# Fitting a nanobody to the strand and helix of a DUF1257 protein

An arginine juts from a strand of the target, a DUF1257 domain-containing protein, offering both a charged tip for hydrogen bonds and a long stem to lean on. Beside it, the strand and a neighboring helix form a largely hydrophobic surface, where a 124-residue nanobody sits.

Target sequence: MSHISKIELEILDLETLIKACSRLGLTFHMGRRTFRYYGGTESCDHAIHVPSASYEIGVLQKEGKYELQWDDWSSGGLAKELGPGAGRLKQAYAIERVRKEAKANGYKITETTKENAIRITLSL

Starting nanobody: EVQLVESGGGVVQPGRSLRLSCAASGFSVSSHSVHWVRQAPGKGLEWIGNIHFGGVTVYNPSLKSLVTISRDDSTNTLYLQMNSLRAEDTAIYYCAKNKRGPFFGSLNYKSAYWGKGTLVTVSS

Folding the sequences together gives this model.
């Protein structure tokens, strides 16, 4: 698969990934078994639709975790929408991971954006 | 091998600002959570905050207005900016990373890689 690579992001649960997708306006297709790339379609367990992109992101379950696969060729539109290495998706996932952990430990959180950085503050 | 090296400590006057650095090797700071922790003389460890992949920062609520955590992925270095320093900010400052993958909002002190620390003394 010369065009498909992994997004370097450790995904521990789908709920958090789905919330990250929602934060970015992406559509998560539960149970969809193929995703689009340069060579047509490739197998997956779920797929993520990215508005304004012609390619999709494949979600694959492996050893109790999830792996994201994509083709970041420029004509597919994924890197344009999500940034190099899918940086926008990584950021959204990190935020939702922090939210889940904070809730589980009884913290409230405050998000602020300062000079293009997302700052989270925990409170009781 | 994972290594963390803090620098930038020294003697500063109250009210001044100081920026500490943490040079990391053996892993990419862009793909992991890295924490700042301090220990004042005769006291226990106090978690300051961390930075996650995607640039998301999380702060101890008691310190949130005094510190800013950032990183430079091209040099694999993290920073701790401290402003309006007080005598009670005198401490050894450490950066730390959990041995297992990203650990949002928490540092497992017994299962982490630690730097040697850098001493900050706030004194007239």
């Amino acid at each position: 698969m010369s065009h498909i690579s992994k997004i370097e992001l450790e995904i521990l649960d789908l709920e958090t990934l789905i919330k990250a997708c929602s934060r970015l306006g992406l559509t998560f297709h539960m149970g969809r078994r193929t995703f689009r790339y340069y060579g047509g379609t490739e197998s997956c367990d779920h797929a993520i639709h990215v508005p304004s992109a012609s390619y999709e992101i494949g979600v694959l379950q492996k050893e109790g975790k999830y792996e994201l696969q994509w083709d970041d060729w420029s004509s597919g539109g994924l890197a344009k929408e999500l940034g190099p290495g899918a940086g926008r998706l990584k950021q959204a996932y990190a935020i939702e991971r922090v939210r889940k952990e904070a809730k589980a430990n009884g913290y409230k959180i405050t998000e602020t954006t300062k000079e293009n950085a997302i700052r989270i503050t925990l409170s009781l | 091998e994972v290594q963390l090296v803090e620098s930038g400590g020294g003697v500063v006057q109250p009210g001044r600002s100081l920026r500490l650095s943490c040079a990391a090797s053996g892993f990419s700071v862009s793909s992991h959570s890295v924490h700042w922790v301090r220990q004042a003389p005769g006291k226990g460890l106090e978690w300051i905050g961390n930075i996650h992949f995607g640039g998301v920062t999380v702060y101890n609520p008691s310190l949130k207005s005094l510190v800013t955590i950032s990183r430079d992925d091209s040099t694999n270095t993290l920073y701790l900016q401290m402003n309006s320093l007080r005598a009670e900010d005198t401490a050894i400052y450490y950066c730390a990373k959990n041995k297992r993958g990203p650990f949002f909002g928490s540092l497992n002190y017994k299962s982490a890689y630690w730097g040697k620390g850098t001493l900050v003394t706030v004194s007239s």

All structures and outcomes here are predictions, and none comes from a binding measurement. Residues are numbered sequentially along each chain, not by an antibody scheme.

The nanobody's CDR2 loop pairs with the target's backbone on either side of that arginine, Arg119, while CDR3 reaches the helix. Each variant is compared with the reference, the best design so far, beginning with the starting nanobody. Swaps are always in the binder.

## Phenylalanine 53 to leucine, glycine 54 to aspartate

In CDR2, Phe53 rests against the target's Leu9, Lys90, Tyr93 and Ala94, and the Gly54 backbone hydrogen-bonds to target Gln91. The calculation disfavors the pair of swaps. No reliable pose emerges, so contacts cannot say why, though leucine may fill the ring's space poorly.

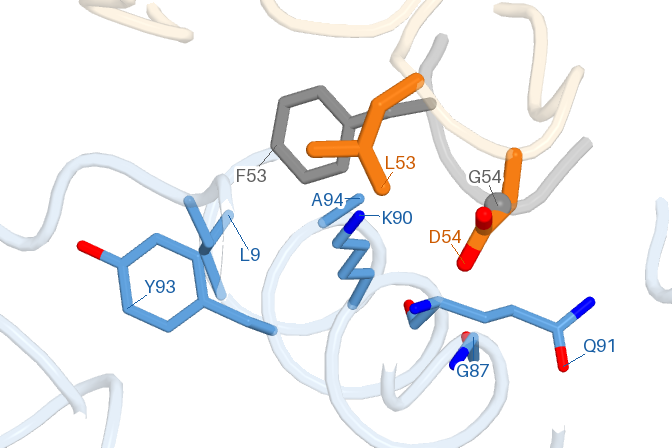
Phenylalanine 53 to leucine and glycine 54 to aspartate, with old side chains gray, new ones orange, and target residues including Leu9, Gln91 and Tyr93 blue. In every panel, a dashed line is a polar contact in that particular model; some don't hold up in repeat predictions, and the text doesn't count them.

## Tyrosine 59 to glutamate, glycine 105 to isoleucine

Tyr59 in CDR2 lies against target Arg119 and hydrogen-bonds to it, while Gly105 in CDR3 only grazes target Glu101. This variant is favored and becomes the reference.

Glu59 forms a salt bridge with Arg119 and keeps the backbone pairing with target Ile120. Ile105 meets the target's Glu101, Ala102 and Tyr107, and its backbone bonds to Glu101. Covering more of the helix plausibly helps, but the two swaps cannot be separated.

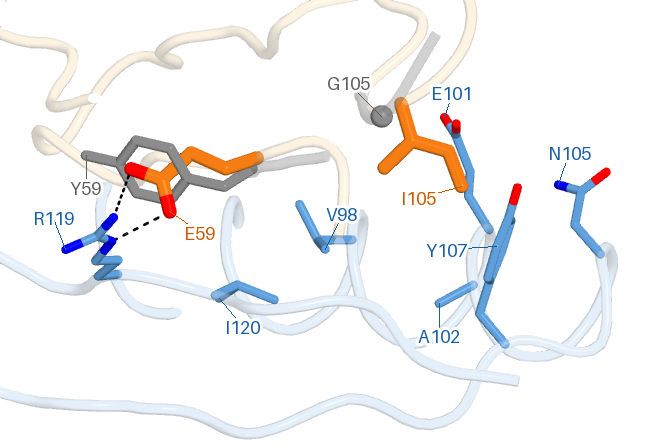
Tyrosine 59 to glutamate and glycine 105 to isoleucine, with target Arg119, Glu101 and Tyr107.

## Valine 56 to leucine, proline 102 to alanine

Val56 in CDR2 nestles between helix and strand, among the target's Gln91, Ala94, Ile95, Ile118 and Ile120. Pro102 in CDR3 touches target Leu12. The result is disfavored, with no dependable placement of the nanobody. Leucine may be too long for the niche, or alanine may loosen the loop.

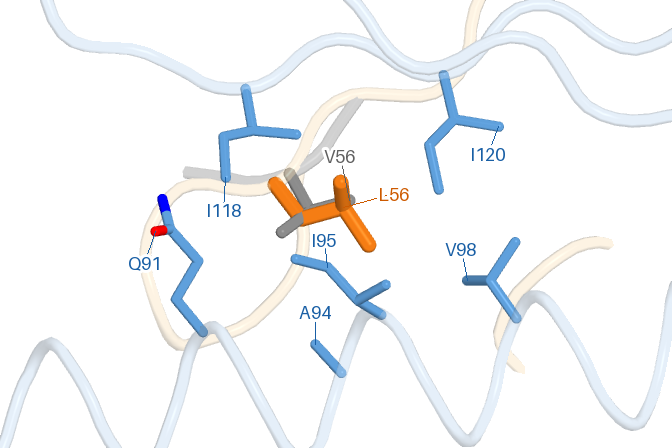
Valine 56 to leucine, among target Ala94, Ile95 and Ile120.

## Glycine 54 to histidine, glutamate 59 to leucine

Gly54 bonds through its backbone to target Gln91, and Glu59 holds the salt bridge to target Arg119. The calculation strongly disfavors this variant and settles on no clear complex. Leucine cannot pair with a charge, and histidine may crowd the loop, so either could be responsible.

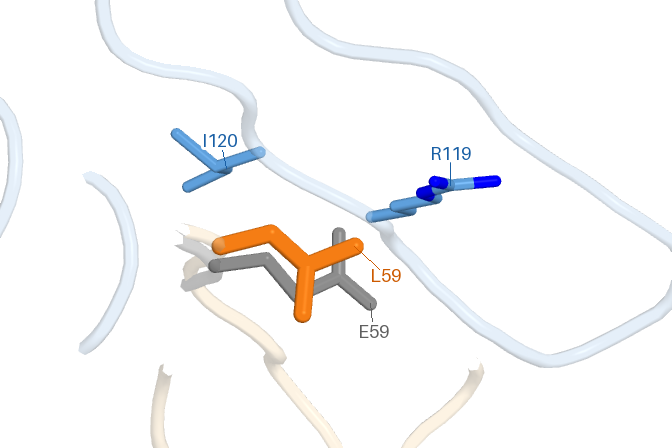
Glutamate 59 to leucine, beside target Arg119 and Ile120.

## Histidine 52 to glutamate, isoleucine 105 to phenylalanine

His52 in CDR2 touches target Val98, while Ile105 covers the target's Glu101, Ala102 and Tyr107. Together the swaps are disfavored.

Glu52 still reaches Val98, but Phe105 gives up Tyr107, and the backbone bonds from binder positions 104 and 105 to Glu101 disappear. The ring may displace CDR3, and a charge beside hydrophobic Val98 may also be costly.

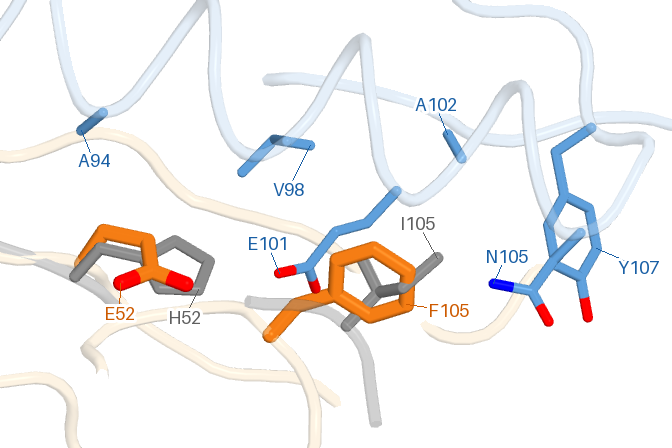
Histidine 52 to glutamate and isoleucine 105 to phenylalanine, with target Val98, Glu101 and Tyr107.

## Threonine 57 to tryptophan, glutamate 59 to leucine

Thr57 in CDR2 pairs its backbone with target Ile118 and Ile120, close to the Glu59 salt bridge. This combination is disfavored by the calculation.

Trp57 keeps the pairing and leans on target Arg119, but Leu59 loses both the salt bridge and its backbone bond to Ile120. The binder's framework residues Lys64 and Val67 also let go of Arg119. Added bulk seems a poor substitute for the arginine's polar partners.

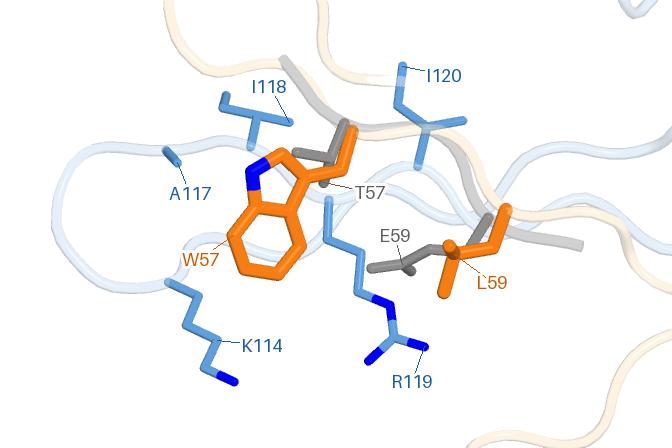
Threonine 57 to tryptophan and glutamate 59 to leucine, along target Ile118, Arg119 and Ile120.

## Histidine 52 to isoleucine, valine 58 to phenylalanine

Both CDR2 residues contact target Val98, and Val58 also meets target Ile120 and Leu122. The variant is heavily disfavored. Without a trustworthy pose, one can only guess that phenylalanine overfills the gap between helix and strand.

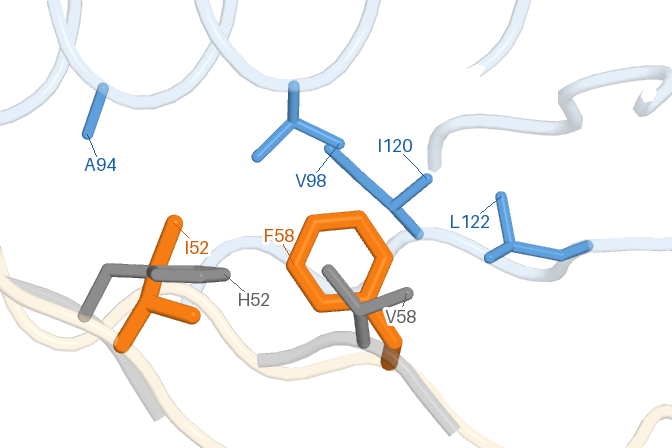
Histidine 52 to isoleucine and valine 58 to phenylalanine, near target Val98, Ile120 and Leu122.

## Valine 56 to isoleucine, isoleucine 105 to tyrosine

Val56 occupies its niche by target Ile95, and Ile105 lies over target Glu101 and Ala102. Enlarging both is strongly disfavored and leaves the docking uncertain. Either site may lack room for the extra atoms.

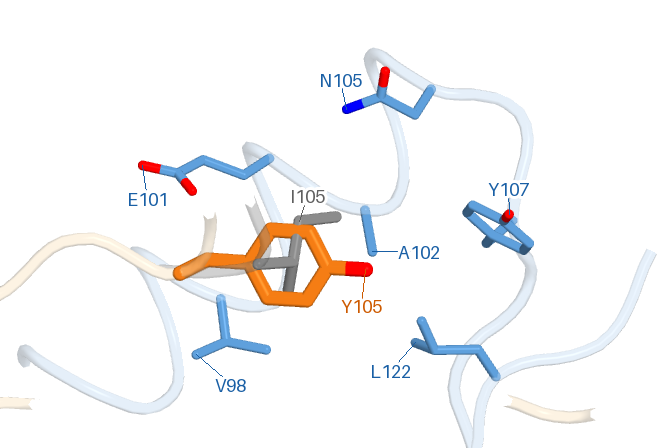
Isoleucine 105 to tyrosine, near target Glu101, Ala102 and Tyr107.

## Glycine 55 to methionine, glutamate 59 to tyrosine

Gly55 in CDR2 hardly reaches target Ile118, while Glu59 pairs with target Arg119. The calculation favors these swaps, and both carry forward.

Met55 touches target Ala117 and adds a backbone bond to Ile118, to which binder Thr57 also regains a hydrogen bond. Tyr59 again lies against Arg119 and bonds to it. Longer strand pairing may explain the gain, and the salt bridge appears dispensable.

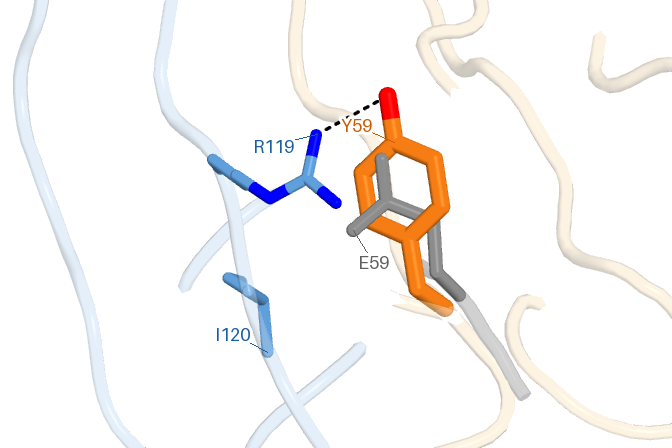
Glutamate 59 to tyrosine, beside target Arg119 and Ile120.

## Valine 56 to threonine, tyrosine 59 to leucine

In the new reference, Val56 contacts the target's Gln91, Ala94, Ile95 and Ile120, and Tyr59 engages target Arg119. This variant is disfavored by a wide margin, with no convincing pose. Threonine brings a hydroxyl to a greasy site while leucine removes one from beside the arginine, and both may hurt.

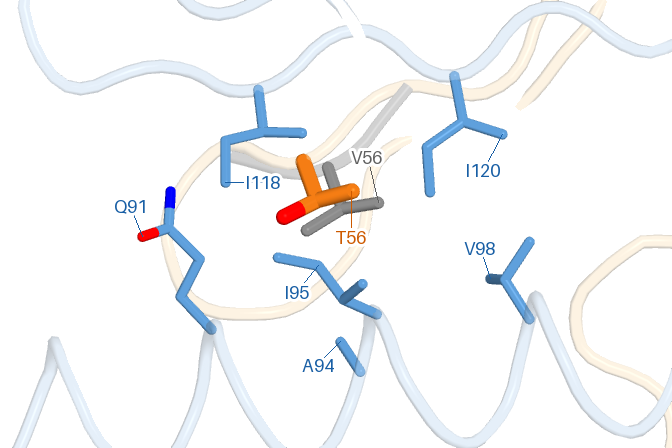
Valine 56 to threonine, among target Gln91, Ile95 and Ile120.

## Valine 58 to phenylalanine, isoleucine 105 to lysine

Val58 and Ile105 now share the target's Val98 and Leu122 as neighbors. The calculation strongly disfavors replacing them and cannot place the nanobody reliably. A bulky ring or a buried charge could each disrupt this hydrophobic cluster.

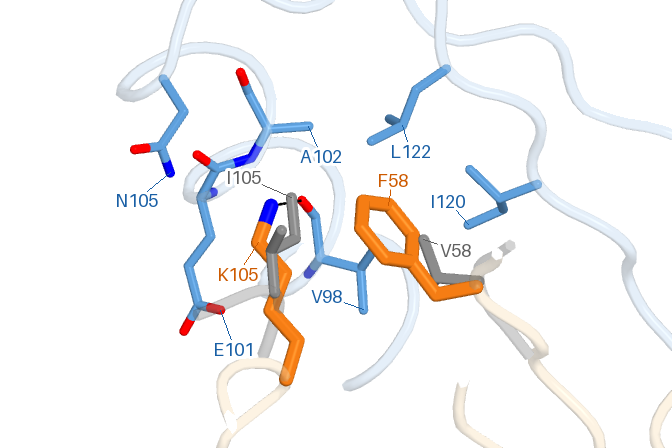
Valine 58 to phenylalanine and isoleucine 105 to lysine, around target Val98, Glu101 and Leu122.

## Valine 56 to threonine, tyrosine 59 to glutamate

Val56 sits against target Ala94 and Ile95, and Tyr59 against target Arg119. The pair is heavily disfavored and yields no credible complex. Since Glu59 works in an earlier reference, suspicion falls on threonine, which has valine's shape but is more polar.

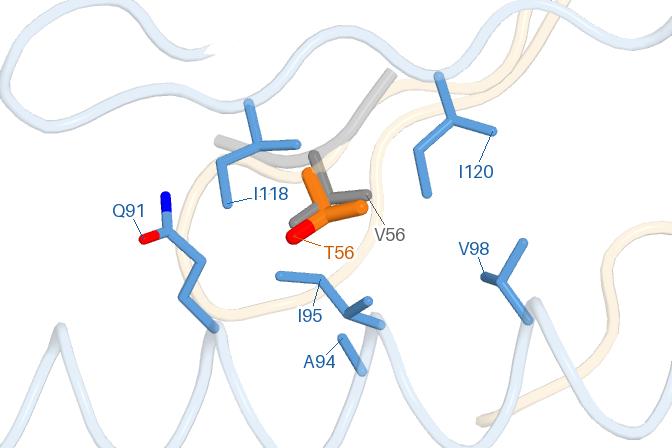
Valine 56 to threonine, with target Ala94, Ile95 and Ile118.

## Phenylalanine 104 to serine, serine 106 to leucine

In CDR3, Phe104 covers the target's Ala94, Arg97 and Val98 and bonds through its backbone to Glu101. Ser106 only brushes target Glu101 and Asn105. Strongly favored by the calculation, this variant becomes the reference.

Ser104 hydrogen-bonds to Glu101, and Leu106 settles against the target's Asn105 and Tyr107. Elsewhere, binder Phe103 gains target Arg97, binder Pro61 reaches target Thr121, and binder Thr68 bonds to Arg119, though some CDR2 packing is lost. The loop may sit better along the helix, but neither swap can be credited alone.

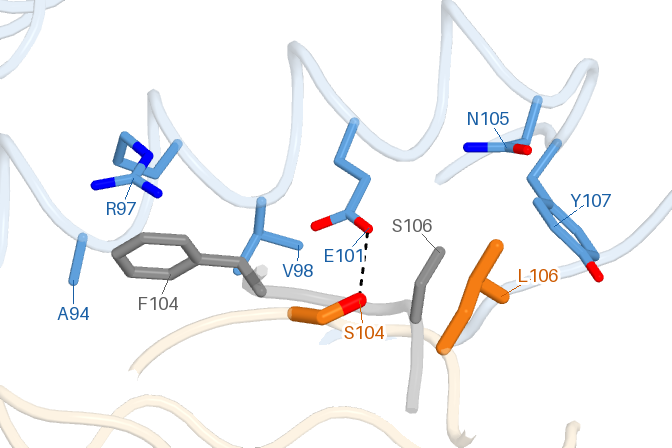
Phenylalanine 104 to serine and serine 106 to leucine, with target Arg97, Glu101, Asn105 and Tyr107.

## Methionine 55 to glycine, isoleucine 105 to glycine

Met55 pairs with the backbone of target Ile118, and Ile105 contacts the target's Val98, Glu101, Ala102 and Leu122. Returning both to glycine is strongly disfavored.

Gly55 loses the strand bond, and Gly105 keeps only its backbone bond to Glu101. The binder's Tyr59 and Thr68 also drop their bonds to Arg119. Lost packing and floppier loops are likely causes.

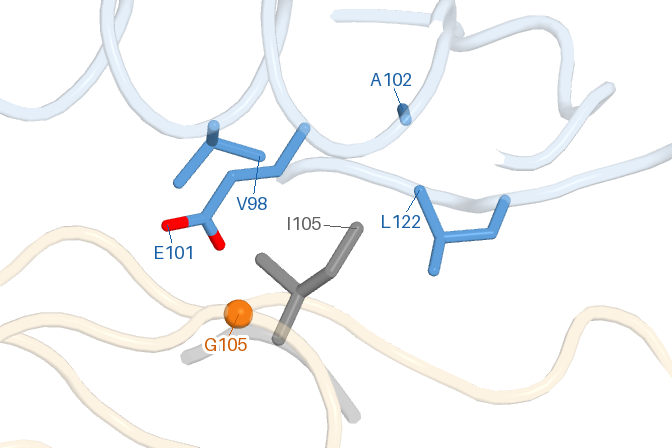
Isoleucine 105 to glycine, beside target Val98, Glu101, Ala102 and Leu122.

## Phenylalanine 53 to tryptophan, threonine 57 to valine

Phe53 touches the target's Leu9, Tyr93 and Ala94, while Thr57 supplements its strand pairing with a side-chain bond to the backbone of target Ile118. The calculation disfavors this variant.

Trp53 trades Tyr93 for packing and a hydrogen bond at target Lys90. Val57 keeps the pairing but has no hydroxyl for Ile118. That loss, along with broken bonds to target Arg119 and Glu101, may outweigh the new contacts.

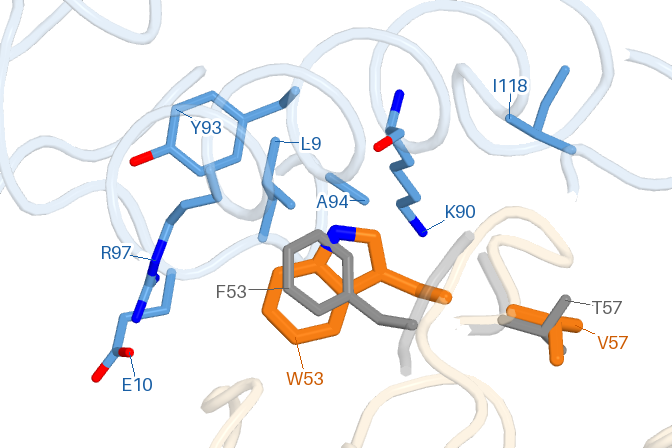
Phenylalanine 53 to tryptophan and threonine 57 to valine, with target Leu9, Lys90, Tyr93 and Ile118.

## Valine 56 to proline, serine 104 to histidine

Val56 rests on target Ala94 and Ile95, and Ser104 bonds to target Glu101. The swaps are strongly disfavored, leaving no reliable structure to inspect. Proline may distort the stretch of CDR2 that pairs with the strand.

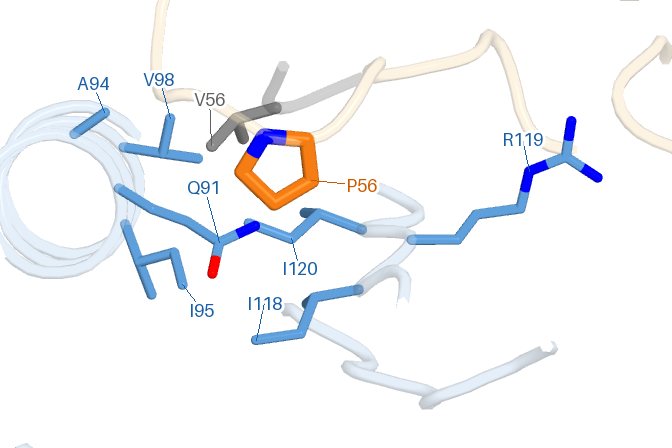
Valine 56 to proline, among target Ala94, Ile95 and Ile118.

## What the target wants

The best design overall carries glycine 55 to methionine, phenylalanine 104 to serine, glycine 105 to isoleucine and serine 106 to leucine. The calculation strongly favors it over the start and models its interface with confidence.

Final nanobody: EVQLVESGGGVVQPGRSLRLSCAASGFSVSSHSVHWVRQAPGKGLEWIGNIHFGMVTVYNPSLKSLVTISRDDSTNTLYLQMNSLRAEDTAIYYCAKNKRGPFSILLNYKSAYWGKGTLVTVSS

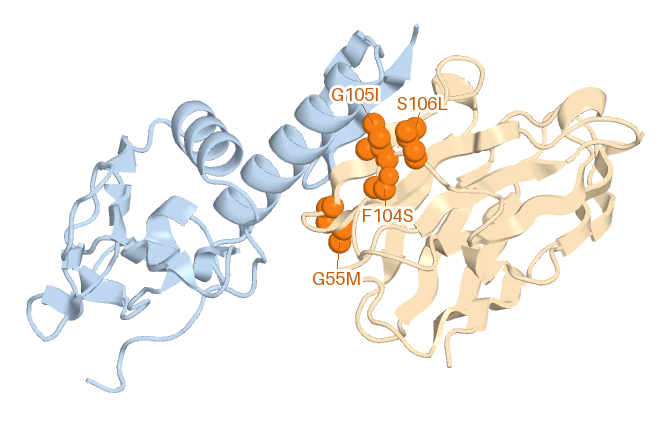
The whole final complex, with the target pale blue, the binder pale orange, and side chains that differ from the start as orange spheres.

The predictions favor a CDR2 whose backbone at positions 55, 57 and 59 pairs with the target strand from Ile118 to Leu122. Threonine at 57 adds a hydrogen bond, compact valines at 56 and 58 fit between strand and helix, and Phe53 and Gly54 meet the helix near its start. Target Arg119 is best served by polar partners: tyrosine or glutamate at binder position 59, backed by the framework.

In CDR3, the favored pattern is a small polar residue at 104 for target Glu101, followed by aliphatic side chains at 105 and 106 that cover the helix and nearby target Tyr107.

Because the swaps come in pairs, advice on any single position is an inference. Still, the predictions argue against replacing Val56, putting a ring at 58 or leucine at 59, and making position 105 aromatic, positively charged or bare.